# Designing a minibinder for a Mycena MYND-type protein

The target is a MYND-type domain-containing protein from Mycena, possibly just one domain of it.

Target sequence: MSPLSAEILAHRTCATCFKPETKELKHRRCGSCQKAAYCSKECQKEHWPIHKKTCQLQRKNRESLPARGTEARDTLSDIKKWFSKHTQLLVYAAMNAMKLHDRANVRMIKTHMLVVELEPAPSGINGDFVYKFAALRETRDPNYGLTEEACAALADLPDEGGRFRLTMLVRSGTAVYLAPISVDLGPSLQNVRRFGPPDSDWNGFLERAINKTLEAKDETKIVRLQQLY

Starting binder, 76 residues: MSFKKMSEEERREDIRFFLRSAKVELEFLENTYDKLIEIARSGNVDFDRMNWLLIKAERLIQAIKYFIESAKEVLE

Co-folded model of the target and the binder:
Amino acid sequence: MSPLSAEILAHRTCATCFKPETKELKHRRCGSCQKAAYCSKECQKEHWPIHKKTCQLQRKNRESLPARGTEARDTLSDIKKWFSKHTQLLVYAAMNAMKLHDRANVRMIKTHMLVVELEPAPSGINGDFVYKFAALRETRDPNYGLTEEACAALADLPDEGGRFRLTMLVRSGTAVYLAPISVDLGPSLQNVRRFGPPDSDWNGFLERAINKTLEAKDETKIVRLQQLY
Amino acid sequence: MSFKKMSEEERREDIRFFLRSAKVELEFLENTYDKLIEIARSGNVDFDRMNWLLIKAERLIQAIKYFIESAKEVLE
Repeated sequence: MSPLSAEILAHRTCATCFKPETKELKHRRCGSCQKAAYCSKECQKEHWPIHKKTCQLQRKNRESLPARGTEARDTLSDIKKWFSKHTQLLVYAAMNAMKLHDRANVRMIKTHMLVVELEPAPSGINGDFVYKFAALRETRDPNYGLTEEACAALADLPDEGGRFRLTMLVRSGTAVYLAPISVDLGPSLQNVRRFGPPDSDWNGFLERAINKTLEAKDETKIVRLQQLY
Repeated sequence: MSFKKMSEEERREDIRFFLRSAKVELEFLENTYDKLIEIARSGNVDFDRMNWLLIKAERLIQAIKYFIESAKEVLE
């Protein structure tokens, strides 16, 4: 079972009008950042005022932390590719870490981020990473050193209507990828609440999924993850 | 926080957050309504676009309801 590609879910609806992708209509992605999908050029143009700041933040990602070495650029490209393939898994982890089934916690989406630290896999294959650490942290946590510009940019991202943003920080060595991810508000929140209390094993599941050591007990988590989009 | 009663200040912050969030969704719903009316008045109505904007409007209404219900829960 290779069900963990959230990129498939991200391509299912138009960011502007929510129209689903079909066999007859393949959505286009933003040529600059590759993150937003659209059913038409008209929808893409209409969305740009909302998407512009998010798109710019994605492009300026290397400016999110204090000075880094030049080797970080190659690893950053690998992290971005890795992130695209694991977005759905990271959304599941973030929602459970924030315990979003409890409405009192929903405002944490504005103040907190999921931090995931990776190491290059022993295989030596580019873009192959293993789990080192994951935790929920405040975006202003000094140990993760976001620049004032990055913090202000996150705070200044416009609302998208019917969606909310989860902030994720993925790091390997000195390479850091800061990613705000838009998630459908209604279906995602309804589905999280329908399946009971937060998954207290979200961190263990994340480790097993990244390291490719999933167990039989993880089958229900995979089902829940696939229902979050 | 799951084992502690919220302070009055925390409850007020949550209510403000939920009401502000509901207002944001309402503004998007108004924008969607304006687009629907514009399409309905055009001489060549795009029914497919209208259908998906109606679906978007339904999601925005659900979001407004969610935030209002959340504010009500804080009052309980």

The binder lays two helices across a site that includes target loops T16–P20 and D159–G162, along with the charged target residues E46, R103, R107 and D184. All structures and binding outcomes here are computed predictions, not measurements. Each variant is built on and compared with the reference, the best design so far.

## 1. E25K and F28E

Problem: In binder helix 1, E25 touches target G161 and hydrogen-bonds to the G162 backbone, while F28 rests on target I50 and D159–G161. If built, would the E25K/F28E variant beat the reference?

Solution: Probably not; it is predicted to fall short, with no reliable pose. E28 may be repelled by target D159 and E160, though either change could be responsible.

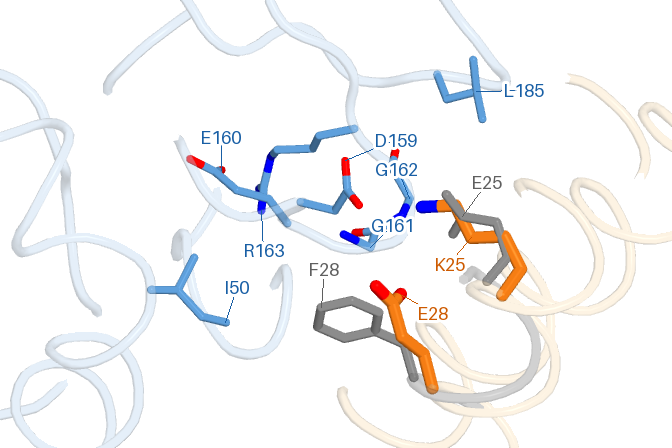
E25K and F28E overlaid on the reference pose near target I50 and D159–G162, with old side chains gray, new ones orange and target residues blue. These views use one predicted model apiece and draw its polar contacts as dashes; some don't hold up in repeat predictions, and the text doesn't count them.

## 2. W52R

Problem: W52, in binder helix 2, lies against target K19 and P20. What happens to binding with W52R?

Solution: Predicted binding deteriorates, and the binder's placement is uncertain. Arginine probably cannot replace the broad ring surface, and it brings positive charge toward a lysine.

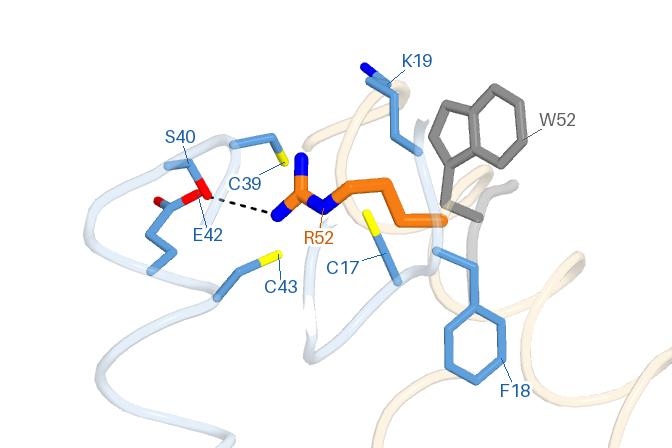
W52R near target C17, F18 and K19.

## 3. F18L and Y66L

Problem: Binder F18 (helix 1) and Y66 (helix 2) both touch target R103. Y66 also makes a backbone hydrogen bond to it and contacts target L189. Is F18L/Y66L an upgrade?

Solution: No, a predicted downgrade, without a dependable pose. Flat rings may suit arginine better than leucines do, but the two effects cannot be separated.

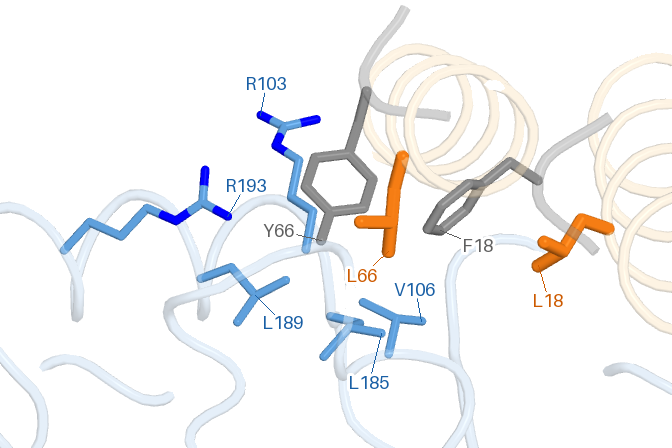
F18L and Y66L near target R103, V106 and L189.

## 4. D48N and A63I

Problem: In binder helix 2, D48 forms a salt bridge with target K19, and A63 touches target L185. Could you please tell me whether D48N/A63I loses or gains affinity?

Solution: It loses a great deal of predicted affinity, and no clear pose emerges. Asparagine removes the charge pairing, and β-branched isoleucine may fit this helical position poorly.

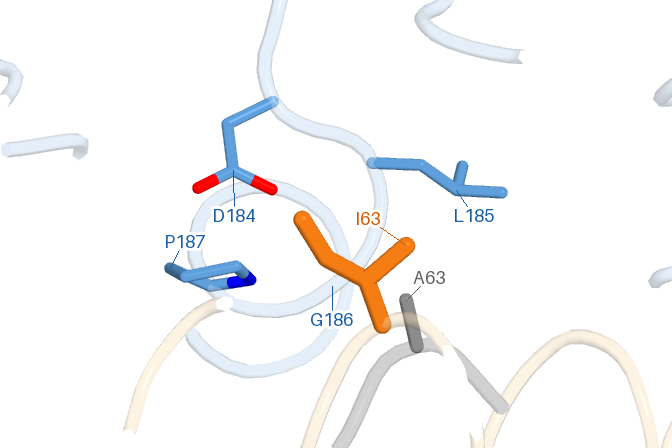
A63I near target D184–P187.

## 5. R59D and Y66W

Problem: In binder helix 2, R59 touches target F18 and pairs with D184, while Y66 meets target R103 and L189. Would R59D/Y66W hurt the binder's grip?

Solution: Yes, modelled binding weakens sharply, leaving the contacts uncertain. Aspartate may repel target D184, and tryptophan may be too bulky.

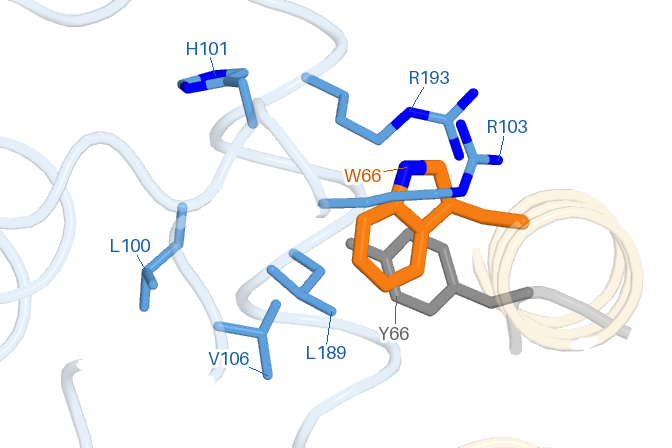
Y66W near target R103, V106 and L189.

## 6. E25Y and F67Y

Problem: Binder E25 meets target G161 and G162, and binder F67, in helix 2, touches target L185. Does E25Y/F67Y improve recognition?

Solution: No, predicted recognition worsens, with no trustworthy pose. Possible causes are losing glutamate's hydrogen bond or placing a hydroxyl against a nonpolar surface.

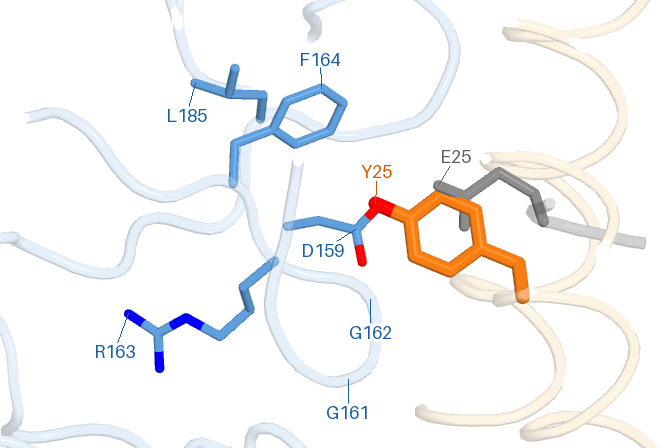
E25Y near target G161, G162 and L185.

## 7. D48L

Problem: Binder D48 pairs with target K19. Assuming the D48L variant were built, would it outdo the reference?

Solution: Probably not; it is expected to bind less well. Its pose is unresolved, but leucine cannot form a salt bridge, which suggests the negative charge matters.

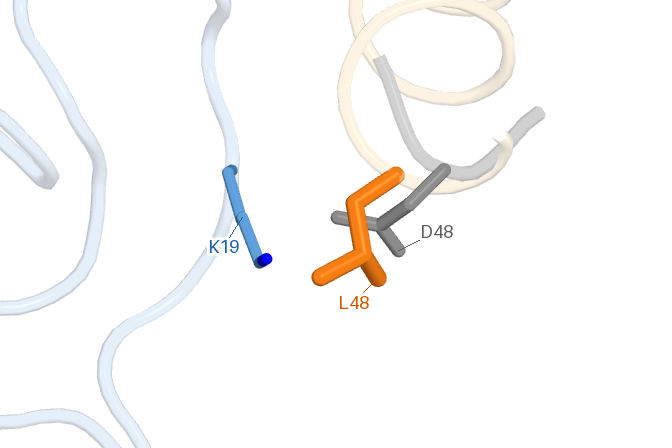
D48L overlaid on the reference pose beside target K19.

## 8. R49T

Problem: R49, in binder helix 2, forms a salt bridge with target E46. What happens when the binder carries R49T?

Solution: Computed binding deteriorates greatly, and no convincing pose remains. Short, neutral threonine presumably cannot replace arginine's reach and charge.

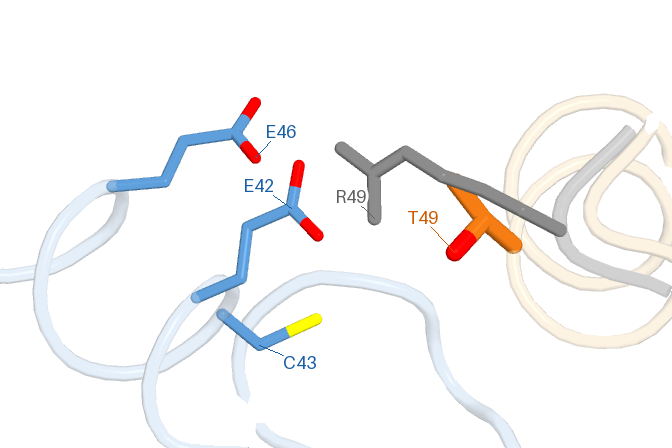
R49T overlaid on the reference pose near target E42, C43 and E46.

## 9. W52Q

Problem: Binder W52 covers target K19 and P20. Is W52Q an upgrade?

Solution: No, it is a modelled downgrade with uncertain placement. Since neutral glutamine and charged arginine both fall short, losing the ring is the likelier shared cause.

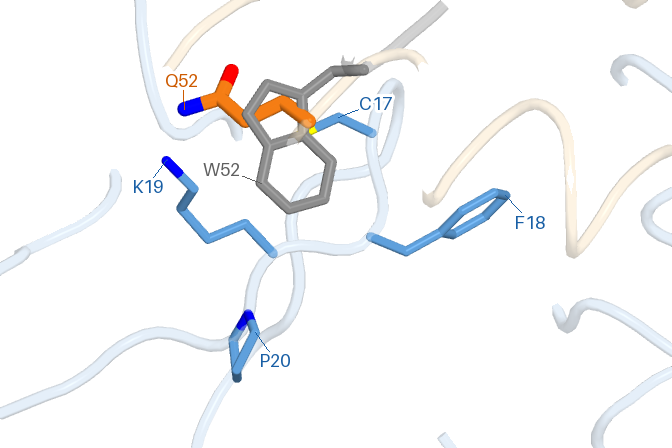
W52Q near target C17–P20.

## 10. Y66Q

Problem: Binder Y66 sits against target R103 and L189. Would you kindly say whether Y66Q loses or gains affinity?

Solution: Predicted affinity drops steeply, and the binder cannot be placed reliably. This lone change suggests that tyrosine provides packing that a flexible, polar side chain cannot.

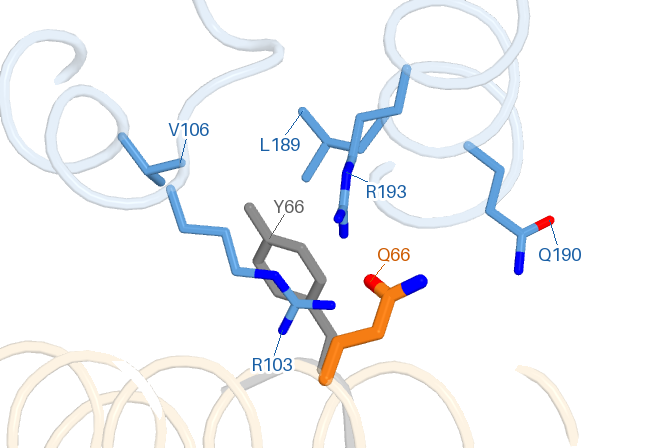
Y66Q overlaid on the reference pose near target R103 and L189.

## 11. K5G and A63L

Problem: K5, in a binder loop, has no lasting target contact, while binder A63 touches target L185. Would K5G/A63L hurt the binder's grip?

Solution: No, predicted binding improves, and this variant becomes the reference. L63 packs against target G162 and F164, while G5 stays free. Binder F3 gains target R103 and A104, binder F17 gains target K110, and binder F67 loses target L185.

Leucine may fill space that alanine leaves, with a shape better suited to a helix than isoleucine's. Glycine may let the loop bring F3 into place. Neither change can be credited alone.

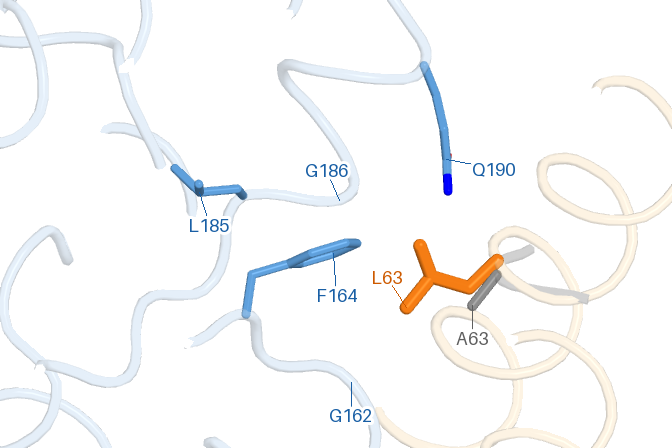
A63L near target G162, F164 and L185.

## 12. F3Y

Problem: Binder loop residue F3 now rests on target R103 and A104. Does F3Y confer improved recognition?

Solution: No, computed recognition is far worse, with no dependable pose. The added hydroxyl may crowd this contact or be buried without a partner.

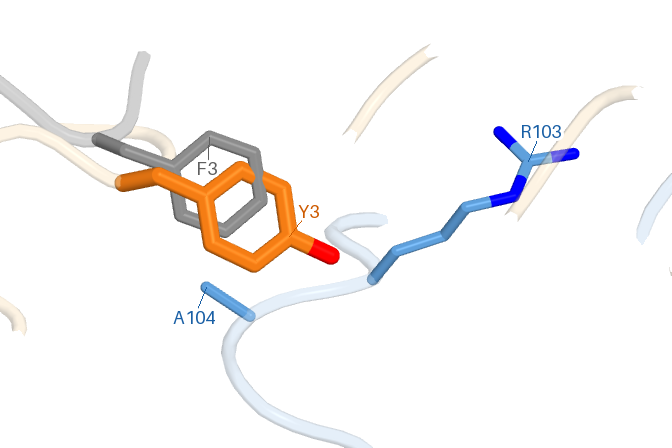
F3Y beside target R103 and A104.

## 13. D14H

Problem: D14, in binder helix 1, forms a salt bridge with target R107. If built, would the D14H variant beat the reference?

Solution: Most likely, yes; predicted binding improves, and D14H joins the reference. H14 lies against target A104 and R107. Its ring packing apparently outweighs the lost salt bridge.

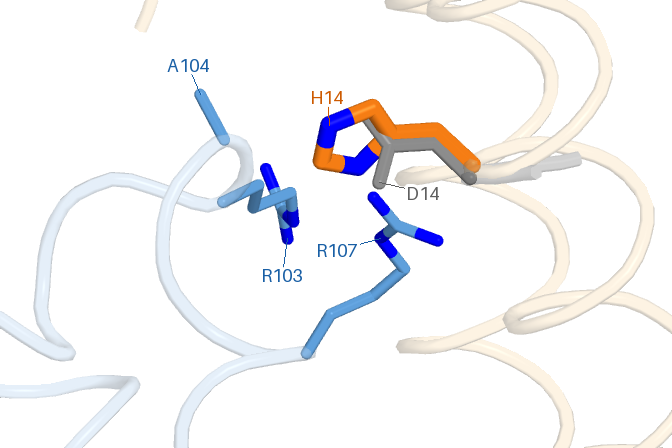
D14H near target R103, A104 and R107.

## 14. K56E and L60R

Problem: In binder helix 2, K56 hydrogen-bonds to the target T16 backbone and touches target F18, while L60 meets target G161. What happens to binding with K56E/L60R?

Solution: Modelled binding deteriorates severely. E56 only grazes target T16 and C17, and R60 skims target F18, G161 and G162. Binder F28 loses target D159, and binder W52 and L53 lose target C17. Glutamate cannot donate lysine's hydrogen bond, and arginine may fit poorly against the glycines; either could loosen neighbouring contacts.

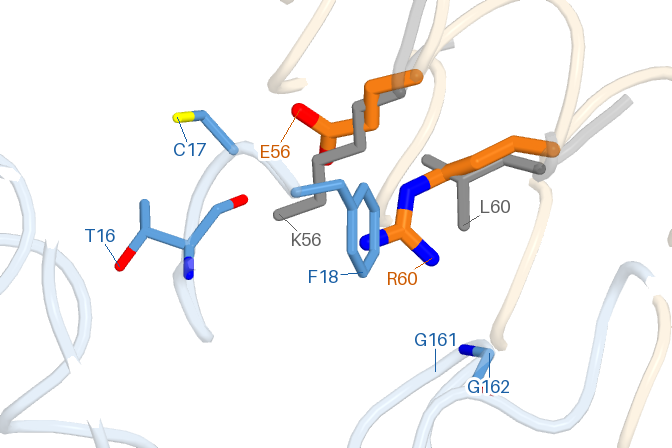
K56E and L60R near target T16–F18, G161 and G162.

## 15. E13D and F18S

Problem: In binder helix 1, E13 pairs with target R107, and F18 touches target R103. Is E13D/F18S an upgrade?

Solution: No, a predicted downgrade. D13 hardly reaches R107, and S18 holds no lasting contact. Binder E69 and S70 lose their bonds to target R103, and binder L53 leaves target C17. Binder M6, R59 and Y66 gain target A104, P187 and V106 respectively, apparently too little to offset the two shortened side chains.

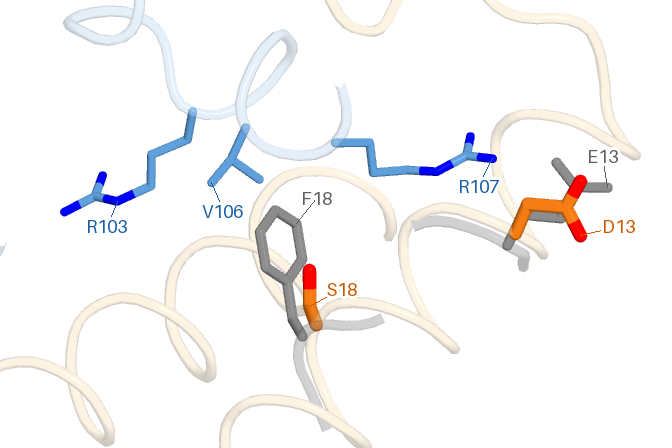
E13D and F18S near target R103, V106 and R107.

## 16. K72M

Problem: K72, in binder helix 2, makes no persistent target contact. Could you tell me whether K72M loses or gains affinity?

Solution: Neither; predicted affinity is about level, so the reference stays. Methionine also stays clear of the target, which probably explains the tie.

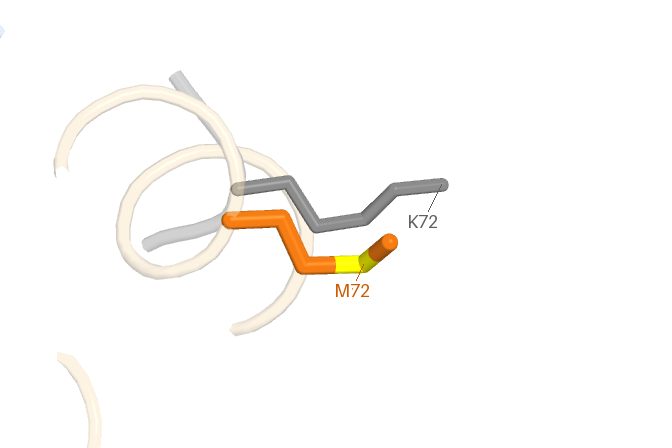
K72M, with no target residue close enough to draw.

## 17. R59L

Problem: Binder R59 contacts target F18 and forms a salt bridge with target D184. Would R59L hurt the binder's grip?

Solution: No, binding is expected to hold roughly steady, and the change is not kept. The pose differs, however, with L59 against target L4, A153 and D156. The tie therefore does not show that arginine is dispensable in the original pose.

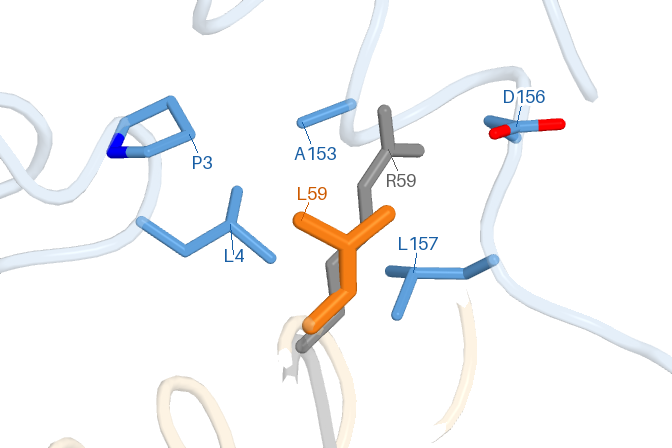
R59L near target L4, A153 and D156, with the reference binder overlaid on the variant's pose.

## What the target wants

The best design carries K5G, D14H and A63L. It is predicted to bind far better than the start, with moderate confidence in its interface.

Final sequence: MSFKGMSEEERREHIRFFLRSAKVELEFLENTYDKLIEIARSGNVDFDRMNWLLIKAERLIQLIKYFIESAKEVLE

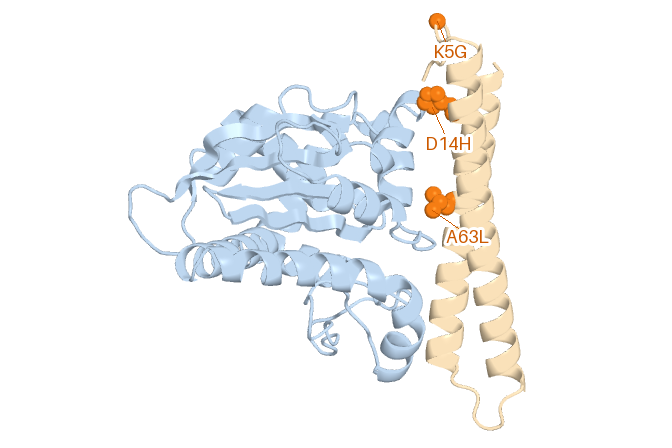
The final complex, with the target pale blue, the binder pale orange and side chains that differ from the start as orange spheres.

The predictions favor rings around target R103–R107, supplied by binder F3, H14, F17, F18 and Y66, and binder W52 over target K19 and P20. Near target D159–F164 they favor nonpolar packing from binder F28, L60, L63 and F67, although that evidence comes from paired changes. They also favor keeping binder D48 and R49 opposite target K19 and E46 and, less certainly, binder K56 and R59 by target T16 and D184.

They argue against replacing binder W52 or Y66 with flexible polar residues, adding a hydroxyl to F3, or removing the charge from D48 or R49. Salt bridges still deserve individual judgment, since at binder position 14 predicted binding improves when one gives way to ring packing.